# Designing a minibinder for arsenite methyltransferase

The target is arsenite methyltransferase from the Patescibacteria group.

Target sequence: MDLPNFTDPETNVRELGIYEGMRIADLGAGVGAYMIPLARRVGATGRVYAVEVQKEFLANIKSAADKEGLSNVEVLWGDIEHLGGTTIQDASIDAVVISNVLFQAEDKPGLLGEAKRILKSGGKLLLVDWKESFGNVGPTKDAVVSITSARTLCDQAGFVEKREFSAGAHHYGIVLFKP

Starting binder: MDLIEKYKKELQEAKSYEEFYKIYMKSLEEASDYGDKYLSKRGKYALINELMILIDKQLDELKKRLEEAKK

In silico complex, binder last:
Amino acid sequence: MDLPNFTDPETNVRELGIYEGMRIADLGAGVGAYMIPLARRVGATGRVYAVEVQKEFLANIKSAADKEGLSNVEVLWGDIEHLGGTTIQDASIDAVVISNVLFQAEDKPGLLGEAKRILKSGGKLLLVDWKESFGNVGPTKDAVVSITSARTLCDQAGFVEKREFSAGAHHYGIVLFKP
Amino acid sequence: MDLIEKYKKELQEAKSYEEFYKIYMKSLEEASDYGDKYLSKRGKYALINELMILIDKQLDELKKRLEEAKK
Repeated sequence: MDLPNFTDPETNVRELGIYEGMRIADLGAGVGAYMIPLARRVGATGRVYAVEVQKEFLANIKSAADKEGLSNVEVLWGDIEHLGGTTIQDASIDAVVISNVLFQAEDKPGLLGEAKRILKSGGKLLLVDWKESFGNVGPTKDAVVSITSARTLCDQAGFVEKREFSAGAHHYGIVLFKP
Repeated sequence: MDLIEKYKKELQEAKSYEEFYKIYMKSLEEASDYGDKYLSKRGKYALINELMILIDKQLDELKKRLEEAKK
């Protein structure tokens, strides 16, 4: 019997086509699950900006990076749902990751607007979220942001979709870019 | 409490897919209940995300152990 995987940050980040030296922002980094594979792939000349609003998460992210020997992670306290809230400079980021954050965001257009602001022209967005409610894990049925809704939100924010991919048994993934 | 280390140990000791699945389901239920009782909404989802990543990693390790046991 094969059990399907939930979602794997190591696998999902490959969809970004990461190269050494990239500057990547992880918006709503949580416990840093995406930060680690991102930081390894961008290498010593690259940088990962792990942005969180809850200061407890920032300490956990920093501790995780230290345990992995990663010196290219910048931990930022910021409001990812408002323009300028990350404190990251306009058009300075090669790629943004938003994973399991969209369904939680109160101002979803604000979140995507901030992601777009910090991205360079041609920069990529990796969006991963729940495609369905699964028990009392993740979103309730009413809180699920369907892939169709996610596409609409991203299009309204000015992103262009490159492709969708399966991000696991209960998750969708979309790679988009800023024109 | 270090729920993640508890479940890591239990998952590492599983000897079959059936045993693993029982631990898997129990751990998700327990972590969700813990999050509902003691954590903020964002804290709960962070715990659940960490647990899902652990489960996926340990499932990959279980597949390796079972394949090696066939030799």

All structures and outcomes here are computed predictions, and none has been tested by experiment.

## Helix 2 and the target's loops

Q: In step 1, would the binder replacement D36→Q be worth keeping for predicted binding?

A: Not especially; it barely changes. D36, on the binder's helix 2, only grazes the target's N136, and glutamine finds no lasting partner. The charge seems to matter little here. The starting binder remains the template, the best design so far, on which each step builds.

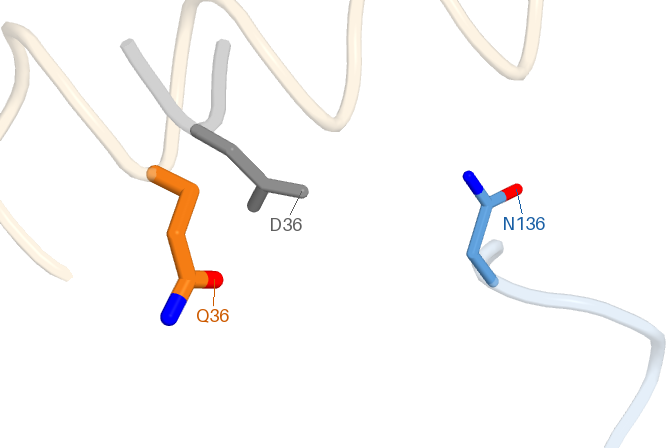
Binder D36→Q beside target N136, with the old side chain in gray, the new one in orange and the target in blue. The close-ups each come from a single predicted structure, whose polar contacts are dashed; some don't hold up in repeat predictions, and the text doesn't count them.

Q: Does step 2, Y17→M, sacrifice predicted binding strength?

A: No, it improves, and M17 enters the template. The tyrosine rests against the target's M1, whereas the flexible methionine lightly brushes M1 and L3. On helix 3, the backbone of binder D56 gains a hydrogen bond to target N5. These small shifts do not clearly explain the improvement.

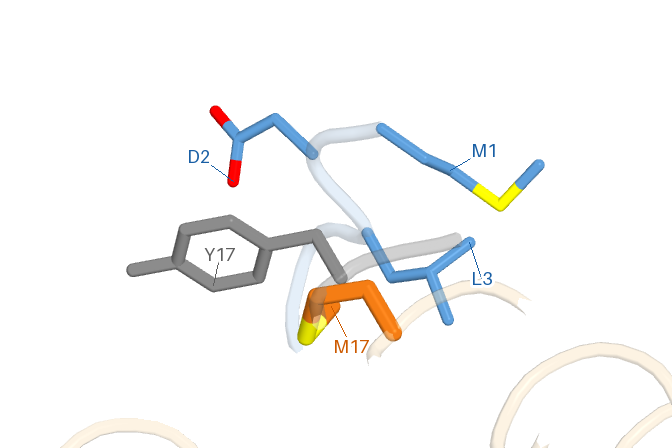
Binder Y17→M with target M1, D2 and L3.

## Helix 3 and neighboring contacts

Q: Does the D56→N variant of step 3 hold the target more tightly in the model?

A: Seemingly yes, and N56 is carried forward. Both residues lie against the target's N5 and F6 and hydrogen-bond to the backbone of F6 and T7. The bond to N5 now comes from the side chain instead of the binder's backbone. A neutral amide can both donate and accept hydrogen bonds, and may sit more comfortably near the target's acidic D8.

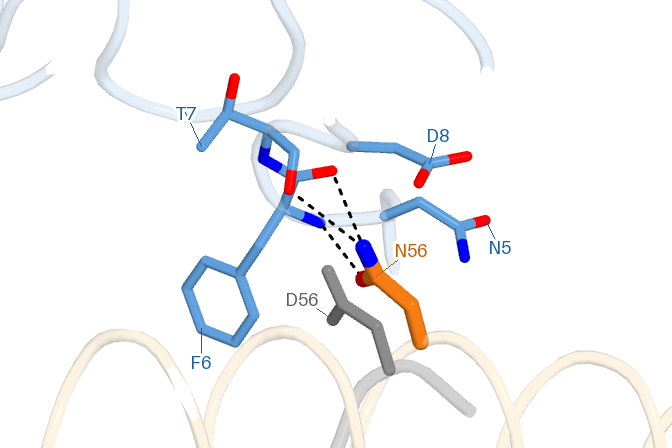
Binder D56→N with target N5, F6, T7 and D8.

Q: How does step 4, Y21→W with M52→I, alter the predicted interaction?

A: It is greatly diminished, so the template stands. Binder position 21 still meets the target's M1 and L3, and position 52 still meets F6 and W130, so the contacts offer no explanation. Tryptophan's bulk or isoleucine's branching could fit poorly, but this step cannot separate them.

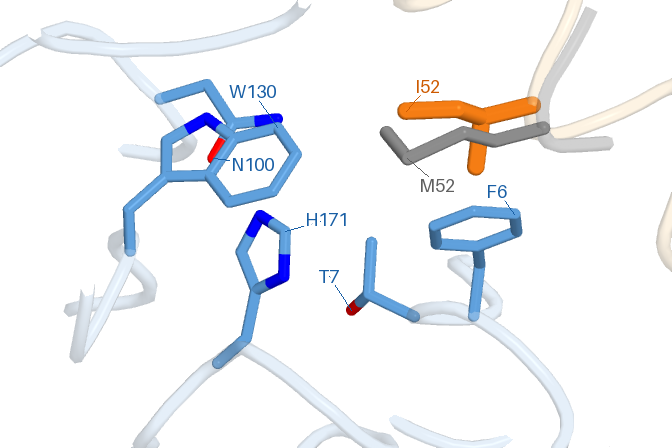
Binder M52→I with target F6, T7, N100, W130 and H171.

Q: In step 5, would S32→A with K44→M be a gain or a loss for predicted binding?

A: A loss, and neither is kept. Binder S32 and K44 both hydrogen-bond to the target's N136, including its backbone. Alanine merely touches that residue, and methionine makes no stable contact. Binder D36 also loses a bond to N136, so this loop may be left short of polar partners.

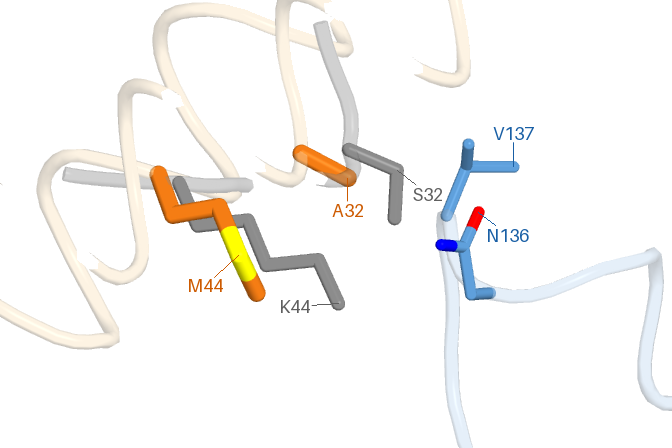
Binder S32→A and K44→M with target N136 and V137.

Q: Going by the predictions, should step 6, R42→H with I48→P, be avoided?

A: Yes, modelled binding drops sharply, and the template is unchanged. Binder R42 forms a salt bridge with the target's E52, while I48 sits against V137. The variant cannot be placed on the target reliably, so its contacts are unknown. Histidine is shorter than arginine and usually uncharged, and proline tends to break helices.

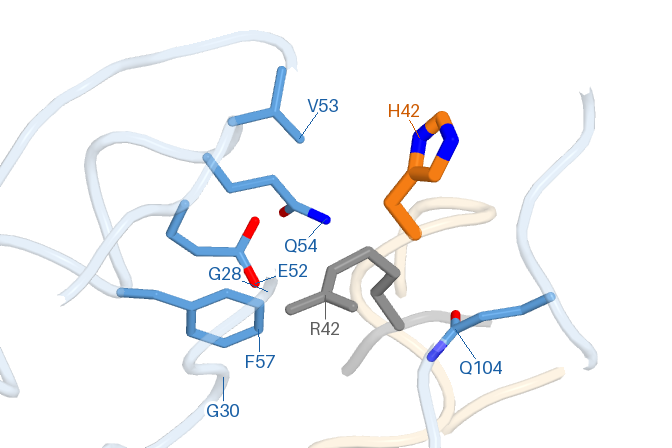
Binder R42→H near target E52, Q54 and F57.

Q: In step 7, would R42→H alone be worth keeping for predicted binding?

A: No, it declines, and R42 stays. Histidine still touches the target's Q54 and F57, but a hydrogen bond to E52 takes the place of the salt bridge, suggesting that the charge matters. The decline is smaller than in step 6, so the proline probably adds damage of its own.

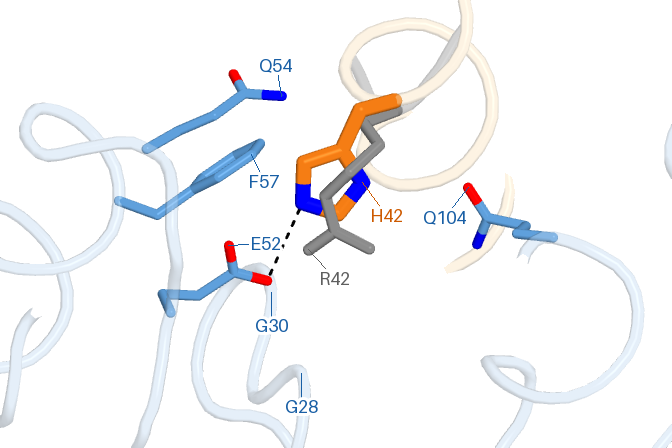
Binder R42→H with target E52, Q54 and F57.

## The target's N-terminus and the F57 patch

Q: Does step 8, M17→R, sacrifice predicted binding strength?

A: No, it is about preserved, and the template keeps M17. In the template, methionine now lies against the target's M1 and L3; arginine keeps only L3. Binder Y24 picks up target P4, while Y21 loses L3 and N56 loses N5. The target's N-terminus appears to tolerate several arrangements.

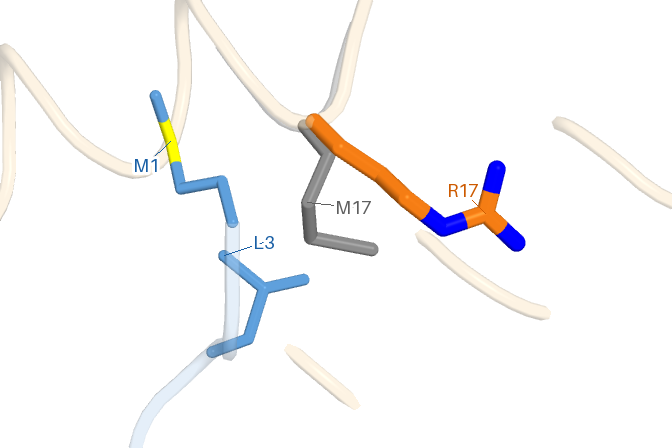
Binder M17→R with target M1 and L3.

Q: Does the G43→H variant of step 9 hold the target more tightly in the model?

A: Seemingly yes, and H43 joins the template. Glycine, on helix 3, hardly reaches the target's F57. Histidine settles against that ring and hydrogen-bonds to target E56. It plausibly fills unused space with a ring that is also polar, and replacing glycine may steady the helix.

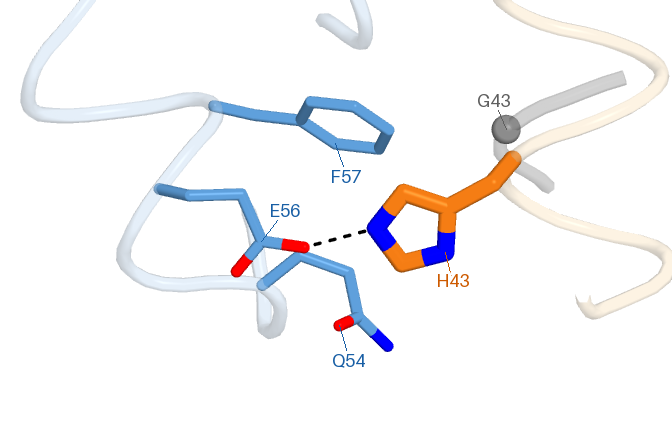
Binder G43→H with target Q54, E56 and F57.

## The N136 loop and the N-terminal backbone

Q: How does step 10, S32→A alone, alter the predicted interaction?

A: It leaves it essentially unaltered, and the template stays as it is. Alanine gives up serine's hydrogen bond to the backbone of target N136 but touches both N136 and V137, while binder L28 reaches target F134. Nonpolar contact may offset the lost bond. This points to K44→M as the likelier problem in step 5, although the template has since changed.

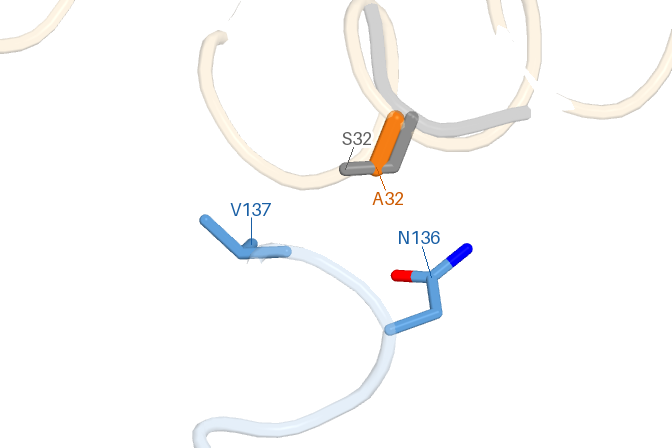
Binder S32→A with target N136 and V137.

Q: In step 11, would S32→A with L59→K be a gain or a loss for predicted binding?

A: A gain, and both enter the template. A32 behaves as in step 10. Leucine 59, on helix 3, only leans on the target's P4, whereas lysine lies along L3 and hydrogen-bonds to N5 and the backbone of L3 and P4. Since S32→A alone is neutral, lysine probably supplies the benefit, with its amino group suited to the loop's exposed carbonyls.

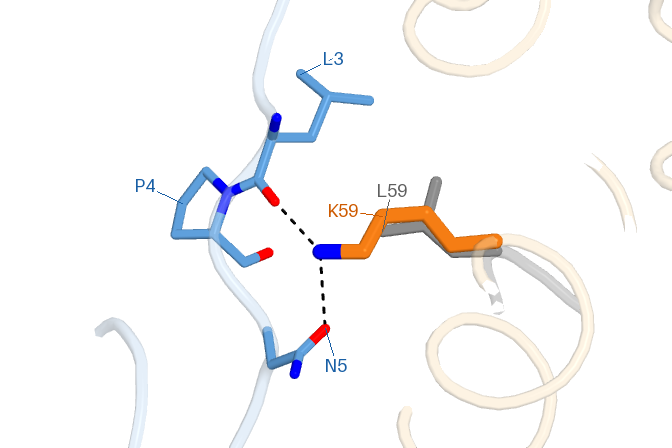
Binder L59→K with target L3, P4 and N5.

Q: Going by the predictions, should step 12, E18→Q with E29→R, be avoided?

A: Not necessarily; it is neutral, though neither is adopted. Binder position 18 touches the target's M1 either way. E29 skims target N136 and V137, and arginine skims only V137. These peripheral helix 2 positions show no evident charge preference.

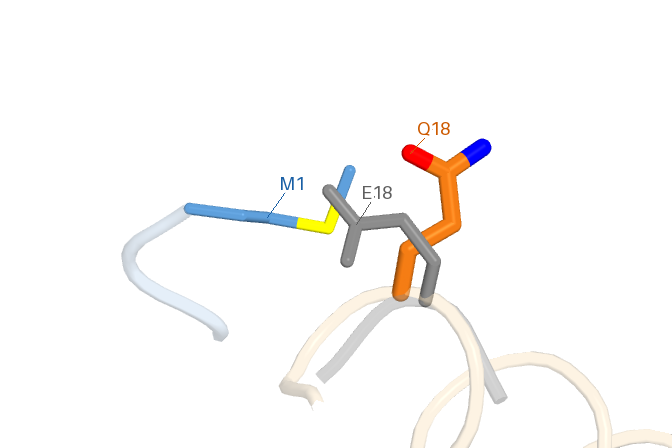
Binder E18→Q with target M1.

## The surface around F6, W130 and V137

Q: In step 13, would M52→V be worth keeping for predicted binding?

A: No, it declines steeply, and M52 stays. Methionine spans the target's F6 and W130, but valine reaches only F6. Binder L28, I53 and I55 also lose contact with target F134, P9 and F6, respectively. A short, branched side chain probably underfills this site, which makes M52→I a suspect in step 4.

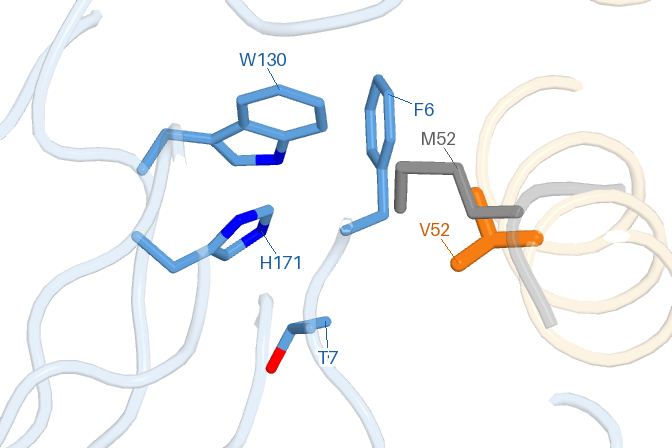
Binder M52→V with target F6, T7, W130 and H171.

Q: Does step 14, L28→F with Y45→R, sacrifice predicted binding strength?

A: Yes, a great deal, and both are dropped. Phenylalanine keeps leucine's partners, the target's F6, F134 and V137. Arginine keeps tyrosine's contacts with target F103 and Q104 but loses G138. It also forms a salt bridge with target E52, while binder R42 loses its own. The arginines may compete, or the new ring may crowd its neighbors; neither replacement is tested alone.

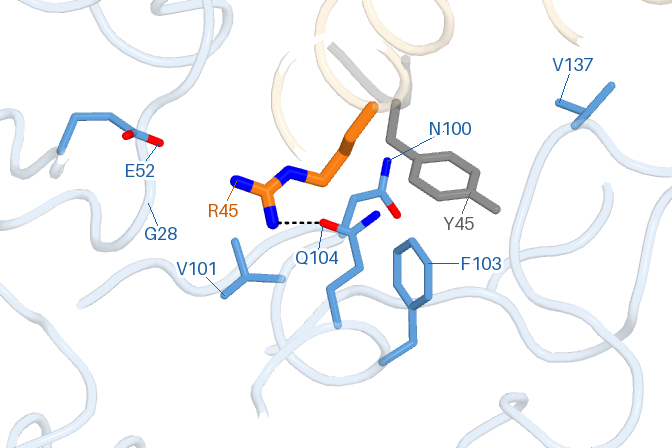
Binder Y45→R with target E52, F103, Q104 and V137.

Q: Does the step 15 variant, L28→I with E50→Y, hold the target more tightly in the model?

A: Seemingly not; its grip loosens greatly, and the template stands. Isoleucine retains the target's F6 and V137 but misses F134. E50 only grazes target V31, and tyrosine finds no steady partner. Binder I48 also loses target V137, and Y45 its hydrogen bond to G138. Position 28 may need leucine's shape, though the tyrosine could share the blame.

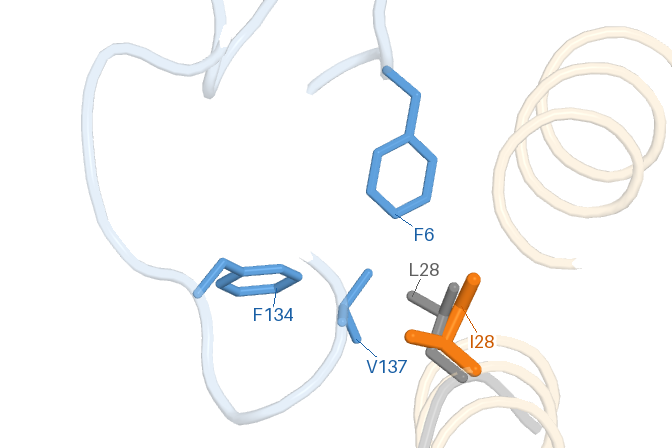
Binder L28→I with target F6, F134 and V137.

Q: How does step 16, E18→Y with K44→Y, alter the predicted interaction?

A: It is diminished, and neither is kept. Position 18 still touches the target's M1. Y44 preserves lysine's hydrogen bond to the backbone of target N136 and adds one to G138. However, binder Y45 loses its bond to G138, and D33 and D36 lose theirs to N136. The ring may disturb the existing network, although Y18 cannot be ruled out.

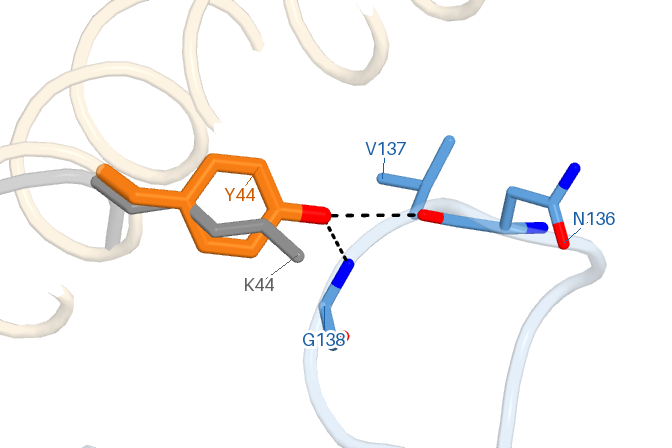
Binder K44→Y with target N136, V137 and G138.

Q: In step 17, would M52→F with I53→R be a gain or a loss for predicted binding?

A: A gain, and both are adopted. Phenylalanine keeps the target's F6 and W130 and extends to F134 and V137. Arginine touches target P9, as isoleucine does. Binder Y45 trades target Q104 for W130 and P139. Fuller packing of this aromatic site is a plausible cause and fits the valine result, but the pair is not tested separately.

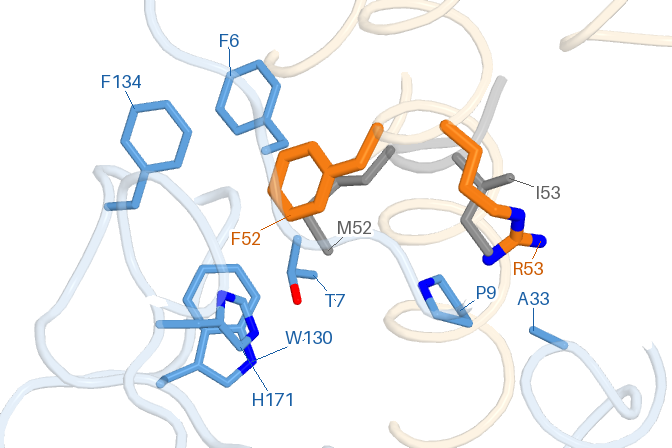
Binder M52→F and I53→R with target F6, P9, W130 and F134.

## The whole interface

The step 17 design is the best overall, with a confidently modelled interface and far better predicted binding than the start. It carries Y17→M, S32→A, G43→H, M52→F, I53→R, D56→N and L59→K.

Final binder: MDLIEKYKKELQEAKSMEEFYKIYMKSLEEAADYGDKYLSKRHKYALINELFRLINKQKDELKKRLEEAKK

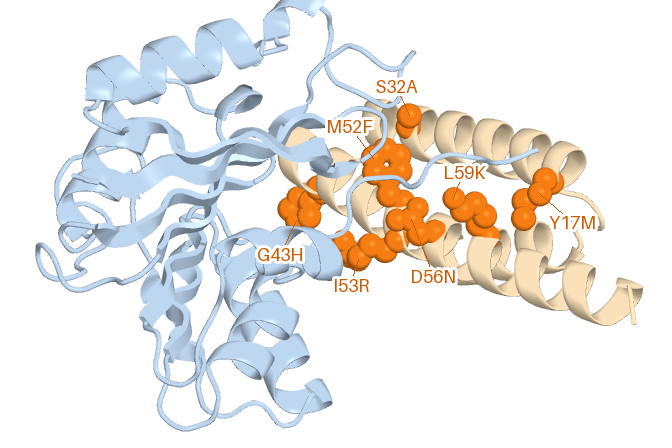
The final complex, with the target in pale blue, the binder in pale orange and side chains that differ from the start as orange spheres.

## What this target wants

The predictions favor a well-filled hydrophobic center against the target's F6, W130, F134 and V137. Binder position 52 appears to need a large nonpolar side chain such as phenylalanine, supported by L28, I48 and Y45.

Around that center, they favor matched polar groups on the binder: arginine at 42 for target E52, histidine at 43 for E56 and F57, lysine at 44 for the N136 backbone, and asparagine at 56 and lysine at 59 for the N-terminal loop. Binder positions 18, 29, 32 and 36 tolerate some change, and position 17 does better with methionine or arginine than with tyrosine.

The predictions disfavor valine at 52 and histidine at 42. With less certainty, because these come only in pairs, they also argue against isoleucine at 52, proline at 48, and replacing L28, K44 or Y45.